The target is a stage 0 sporulation protein A homolog from Natranaerobius, or possibly one domain of it: MKGRILVVDDQAGIRMLIKEVLELESHQVETVSTGEDFFNLLKQDDYDFMIVDLLLPGYAGSELLTELNKYASLSKAMVISGIGCPETREKVKKQGVADYMEKPFDLQTLKEKVQRSLEQITA

The starting design is a 72-residue minibinder: SIKEEIEILKKMQKIIWALLKALSELLEEAEEKGSDEDAEEFIRKLLVFLAKAYIKIEEALEKLEEEKEEEQ

Predicted structure:
Amino acid sequence: MKGRILVVDDQAGIRMLIKEVLELESHQVETVSTGEDFFNLLKQDDYDFMIVDLLLPGYAGSELLTELNKYASLSKAMVISGIGCPETREKVKKQGVADYMEKPFDLQTLKEKVQRSLEQITA
Amino acid sequence: SIKEEIEILKKMQKIIWALLKALSELLEEAEEKGSDEDAEEFIRKLLVFLAKAYIKIEEALEKLEEEKEEEQ
Repeated sequence: MKGRILVVDDQAGIRMLIKEVLELESHQVETVSTGEDFFNLLKQDDYDFMIVDLLLPGYAGSELLTELNKYASLSKAMVISGIGCPETREKVKKQGVADYMEKPFDLQTLKEKVQRSLEQITA
Repeated sequence: SIKEEIEILKKMQKIIWALLKALSELLEEAEEKGSDEDAEEFIRKLLVFLAKAYIKIEEALEKLEEEKEEEQ
């Protein structure tokens, strides 16, 4: 199943890695580096799935998810957590996100989690 | 040996991951300082190349781990 995916991560190399991997799976992937650009795109367009970095400058951990939930269901989002993120997997999942993944991450796991989440959204 | 090949590829992935992070930081610094657009584009091309290399190594690891299991 192919989807339209929005990714926000401030690390350009990680954004490019995610984009390259998911485009090989024929998903339509857009990436942004800031929360401002992320929310501006959400206001203008519909996305099937979102991949969100919790260590985004200007947001305090789960604050980004609280804000995101004003525009889209968190069941359409997967969270990526980096080294030094204070939020736990359990706390983040309690907010209703589709999935959670830690950096550095396995690419096969990334592909599988995205595909599974898209299948559940469209079922 | 298959074990040695797997360990080498995993080490290469760790190195590439570290480079992706370092070049991301370098690109951010260059953009903030209003650096030469050609230099910034070169860094972006390096990031794409490294991302593709990371993917190729992952594919190779997947095949080698499959082969290791078949020998058991």

The site spans the target's helical stretch from A12 to L24, the loop just before it, and the segment from K103 to Q108. The binder's first helix brings W17, L20 and S24 to this surface, and its second meets it from R44 to E58. All structures and binding effects here are computed, and only experiments could confirm them.

What does E62→H do to the interaction with the target? It tightens it greatly, the prediction says. On the binder's second helix, E62 only grazes the target's Q108, whereas histidine rests against it. The binder's E58 also gains a hydrogen bond to the backbone of target L107. The ring probably fits this edge better, and this design becomes the current lead.

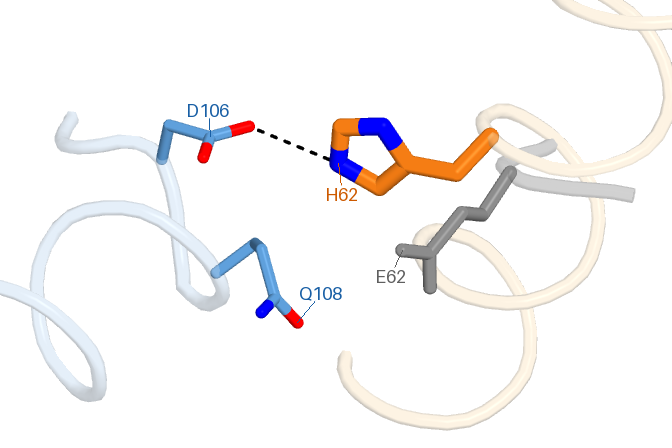
E62→H near target D106 and Q108, with the old side chain in gray, the new one in orange and target residues in blue. Throughout, dashed lines are the polar contacts of just the one model drawn; the description keeps to bonds found in a majority of the models.

Does R44→E + E58→R make a better, worse or equivalent binder? A far worse one, as modelled. In the current lead, R44 lies against the target's M16, and E58 hydrogen-bonds to the backbone of target L107 and Q108. With both charges reversed, no reliable binding arrangement emerges, and this design alone cannot apportion the blame.

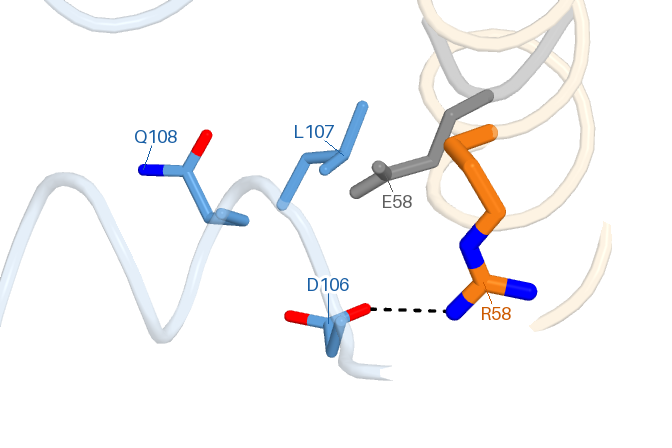
E58→R, one of the paired mutations, beside target D106, L107 and Q108.

Is the effect of E58→R alone positive, negative or null? Strongly negative for predicted affinity. Arginine might seem a natural partner for the target's acidic D106, yet the binder's placement again becomes uncertain. A likely reason is that arginine cannot accept hydrogen bonds from the backbone as glutamate can.

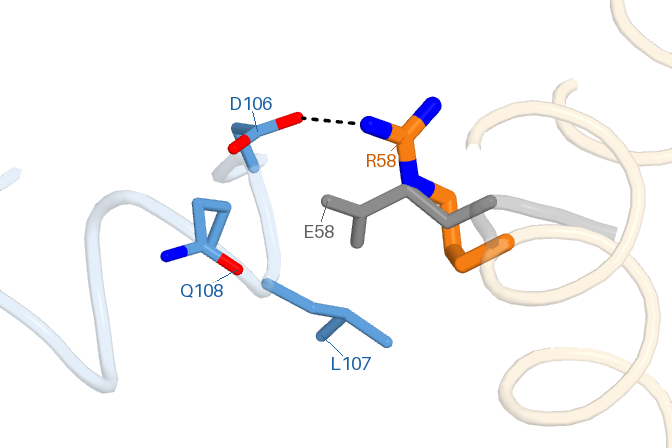
E58→R with target D106, L107 and Q108.

How does H62→T look for binding? Poor, with a large predicted drop. Histidine leans on the target's Q108, while threonine keeps no consistent contact and is probably too short to reach.

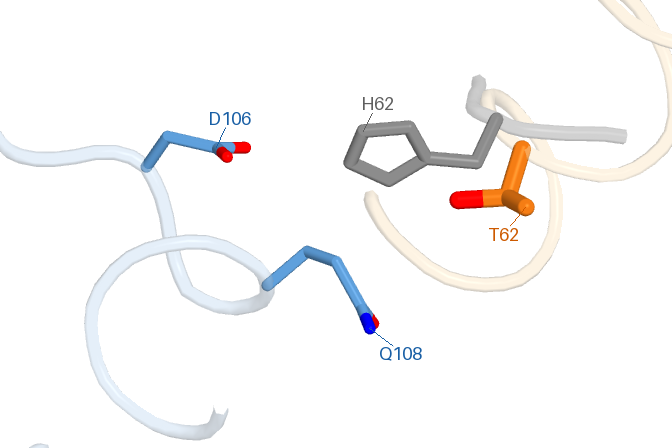
H62→T near target D106 and Q108.

Say we put L47→A + K52→F into the binder: gain, loss or no real change? A large computed loss. On the second helix, L47 covers the target's A12, G13 and M16, and K52 meets target E20. The pair trims a hydrophobic contact and removes a positive charge beside an acid. Either could explain why the complex no longer takes a clear shape.

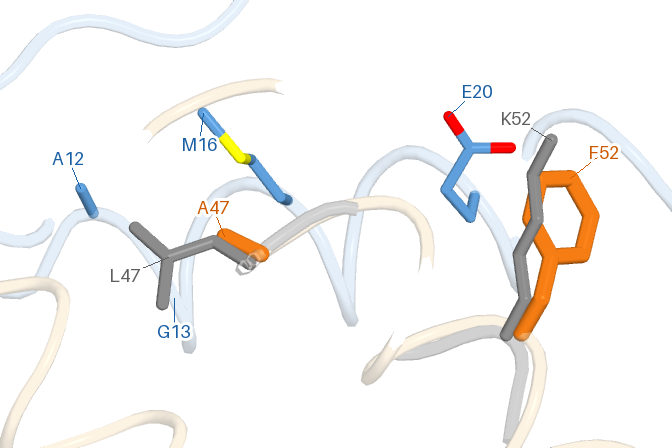
L47→A + K52→F facing target A12, G13, M16 and E20.

What does E58→M do to the interaction? It is predicted to loosen it sharply. Methionine still touches the target's D106 and L107, and it removes the clash of negative charges, but the backbone hydrogen bonds are gone. Those bonds seem to be worth more than relief from repulsion.

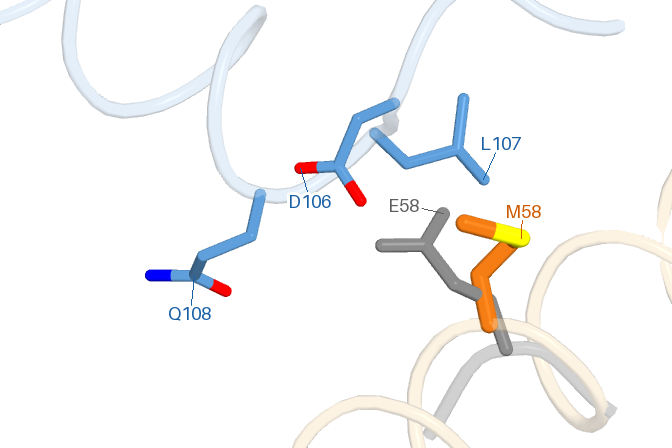
E58→M alongside target D106, L107 and Q108.

Is the binder better, worse or equivalent with Y54→H? Worse, by prediction. Both rings sit against the target's L17 and L107, but the binder's neighboring I55 loses its contact with target L17. The smaller, more polar histidine is probably a poorer match for these leucines.

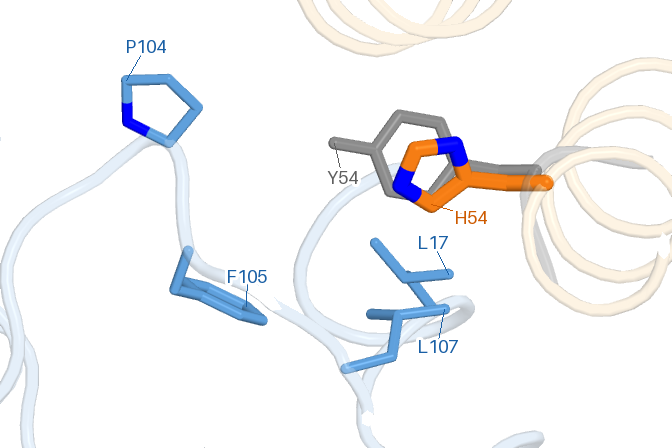
Y54→H among target L17, P104, F105 and L107.

Is the effect of A51→V on affinity positive, negative or null? Positive in the model. In the middle of the second helix, alanine reaches only the target's L17, while valine also meets M16 and E20, apparently filling spare room. The binder's L20, R44 and L47 give up contacts with target G13, M16 and A12, respectively, but the trade is favorable and this becomes the current lead.

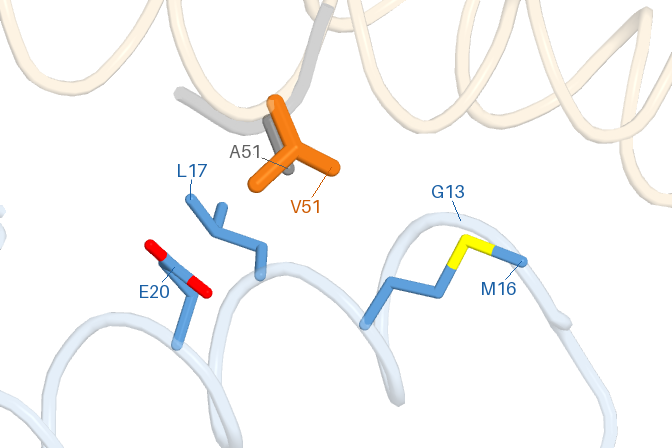
A51→V facing target G13, M16, L17 and E20.

How does L47→V look? Poor: modelled binding deteriorates badly. Leucine spans the target's G13 and M16, whereas valine keeps only M16. Glycine has no side chain to offer, so the binder probably needs leucine's reach to cover it.

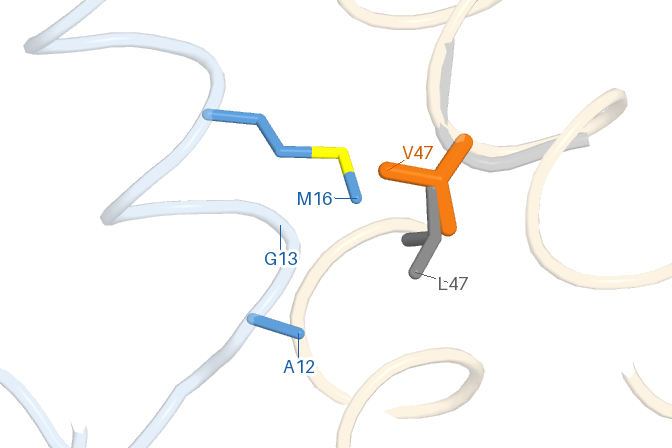
L47→V opposite target A12, G13 and M16.

Would A22→I bring a gain, a loss or no real change? No real change is predicted. Neither residue has a lasting contact with the target from this spot on the first helix, so the extra bulk adds nothing to the interface. The current lead stays.

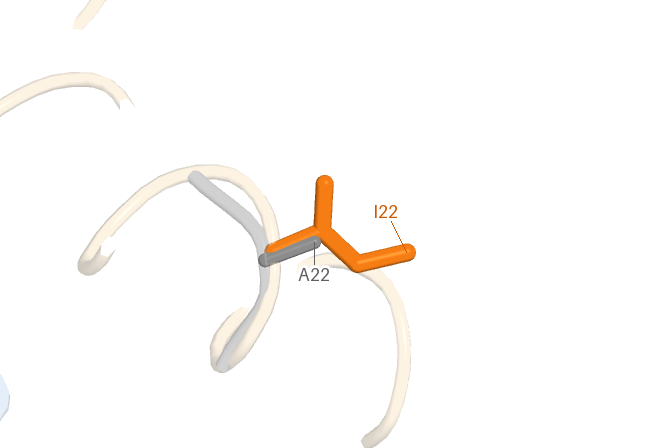
A22→I, with no target residue close enough to draw.

What does K21→Q do to the interaction? Nothing notable, and predicted binding holds. Lysine and glutamine both just brush the target's Q11, suggesting that the positive charge contributes little. The mutation is not kept.

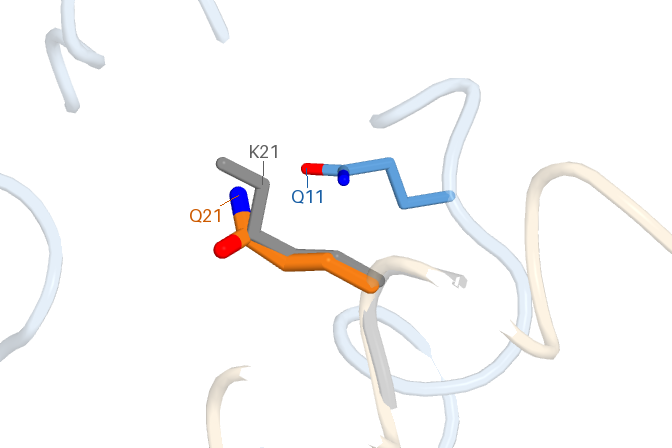
K21→Q near target Q11.

Does S24→W give a better, worse or equivalent binder? The computed answer is far worse. This serine on the first helix tucks against the target's Q11 and hydrogen-bonds to the backbone at the start of the adjoining helix. Tryptophan leaves the binder without a dependable placement, probably because it is too large for so close an approach.

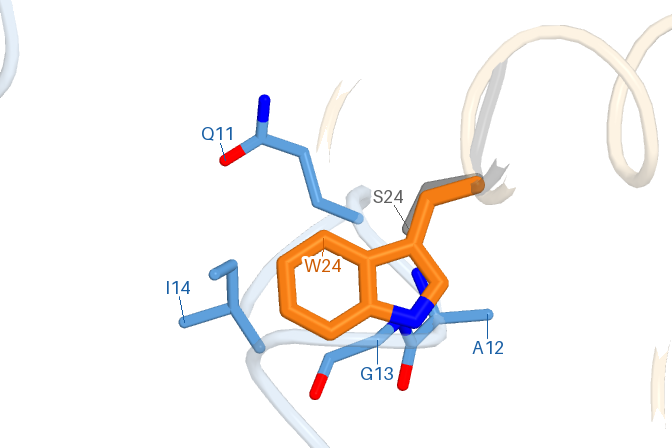
S24→W laid onto the earlier design's pose, with target Q11, A12, G13 and I14.

Is the effect of L47→F positive, negative or null? Strongly negative, according to the prediction. Leucine's fit over the target's G13 and M16 gives way to an ill-defined complex. Since valine also fares badly, shape seems to matter here as well as hydrophobicity.

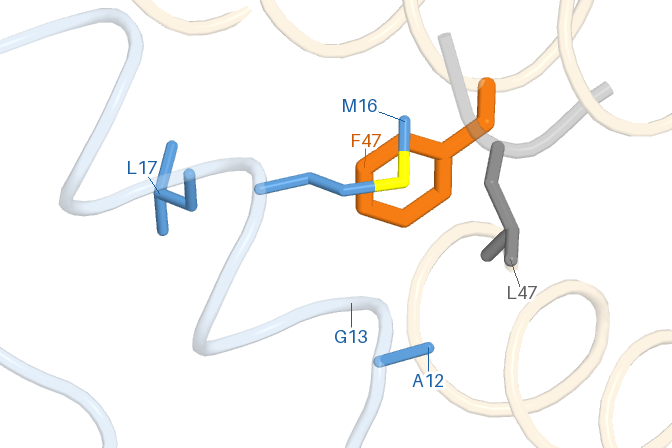
L47→F with target A12, G13, M16 and L17.

How does K21→E + E58→Q look for binding? Promising, as predicted binding improves. The binder's E21 brushes the target's Q11 and now also the oppositely charged K103. Q58 sheds the negative charge beside target D106 and hydrogen-bonds to the L107 backbone, which E58 was no longer doing in the current lead. Either mutation could be responsible, and both carry forward.

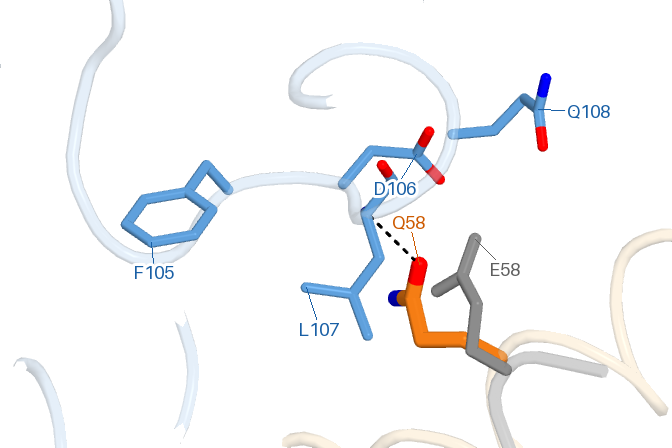
E58→Q, one of the paired mutations, beside target F105, D106, L107 and Q108.

Say we then make Q58→D: gain, loss or no real change? No real change in computed binding. Aspartate restores the negative charge near the target's D106, but it keeps the L107 backbone bond and adds a hydrogen bond to Q108. These effects may cancel, and Q58 stays.

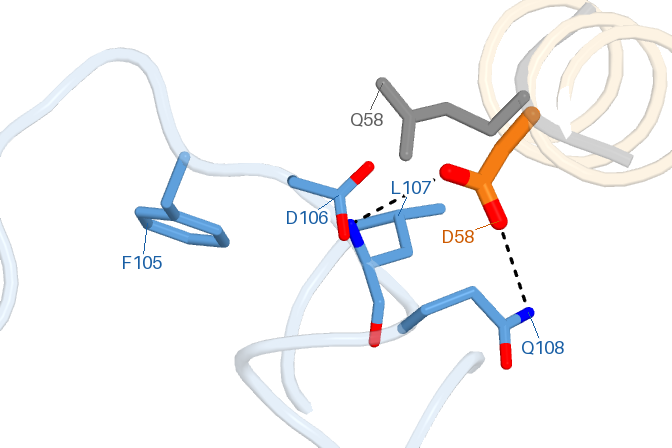
Q58→D with target F105, D106, L107 and Q108.

What does L20→F + I57→T do to the interaction? It loosens it in the model. The binder's L20 only skims the target's G13, I14 and L17, while phenylalanine presses against them. Position 57 stays clear of the target with either residue. The contacts do not explain the decline, and neither mutation is tested alone.

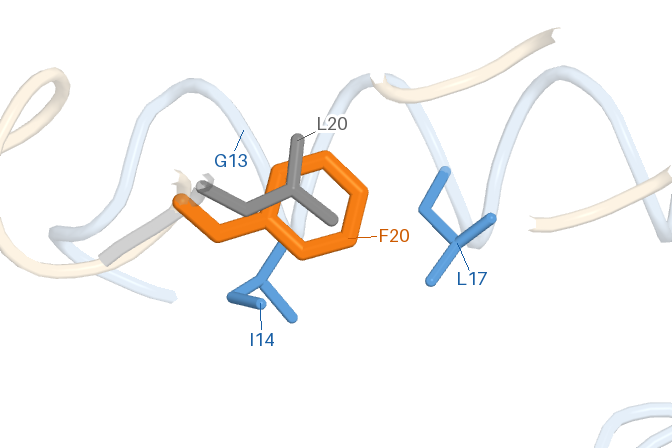
L20→F, one of the paired mutations, facing target G13, I14 and L17.

Is L20→Y + H62→T better, worse or equivalent? Far worse for predicted binding, with no trustworthy arrangement of the complex. Tyrosine adds bulk near the target's G13, and threonine replaces a histidine that now hydrogen-bonds to target D106 as well as touching Q108. H62→T was already costly alone, so tyrosine's share is unknown.

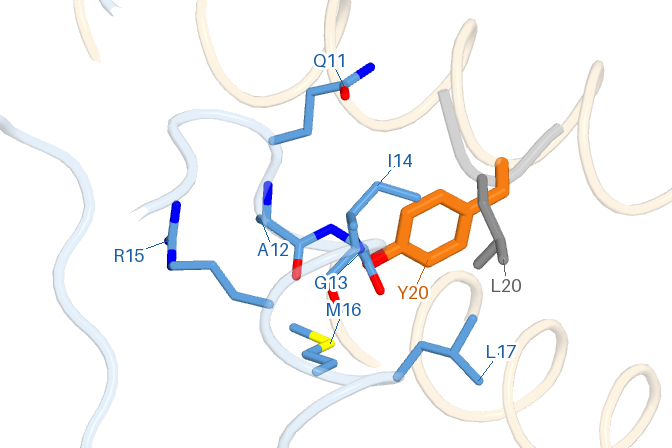
L20→Y laid onto the earlier design's pose, with target residues Q11 through L17.

Is the effect of Y54→W positive, negative or null? Negative, as computed. Tryptophan keeps the contacts with target L17 and L107 and adds P104, so lost contacts cannot be the explanation. With histidine also worse, tyrosine may simply be the best fit in size and shape.

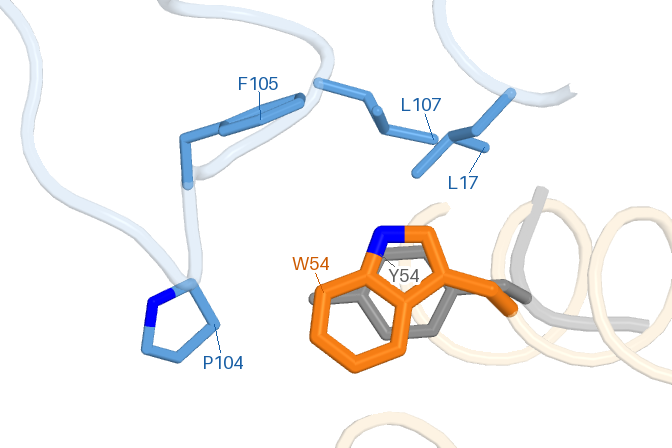
Y54→W among target L17, P104, F105 and L107.

How does L47→R look for binding? Poor, with a steep modelled decline. Arginine still touches the target's G13 and M16 and even reaches A12, but it puts a charge on a nonpolar patch, which is probably costly. Elsewhere, the binder's V51 loses target E20, while its E21 settles against target Q11 and its E28 is no longer close to the like-charged target D10.

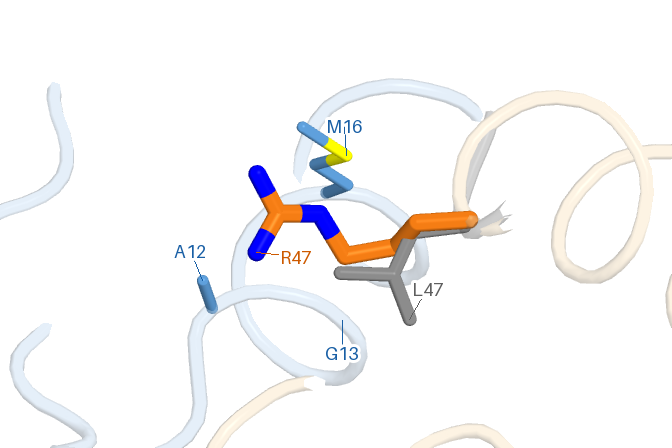
L47→R opposite target A12, G13 and M16.

The best design overall carries K21→E + A51→V + E58→Q + E62→H, and it is predicted to bind far better than the start, with a confidently modelled interface: SIKEEIEILKKMQKIIWALLEALSELLEEAEEKGSDEDAEEFIRKLLVFLVKAYIKIQEALHKLEEEKEEEQ

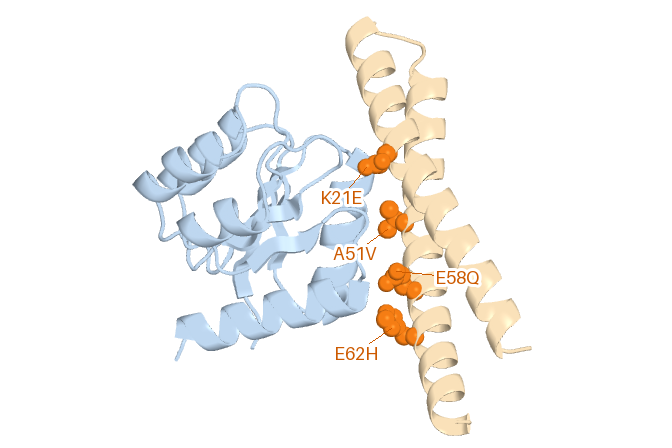
The final complex, with the target in pale blue, the binder in pale orange and the side chains that differ from the start as orange spheres.

For this target, the predictions favor a closely fitted hydrophobic center. The binder wants leucine at 47 over the target's G13 and M16, valine at 51 against M16, L17 and E20, and tyrosine at 54 against L17 and L107. Two binder residues that were never varied complete it: W17 meets the target's I14, L17 and K103 to F105, and I55 meets L17, E20, V21 and L107.

At the edges, the predictions favor polar side chains. Small S24 bonds to the backbone of target G13, a hydrogen-bond acceptor such as glutamine or aspartate at 58 engages the L107 backbone, and histidine at 62 reaches D106 and Q108. Binder positions 21 and 22 appear more forgiving. They argue against tryptophan at 24, arginine or methionine at 58, threonine at 62, histidine or tryptophan at 54, and shorter, aromatic or charged replacements at 47. Touching more of the target does not by itself improve predicted binding.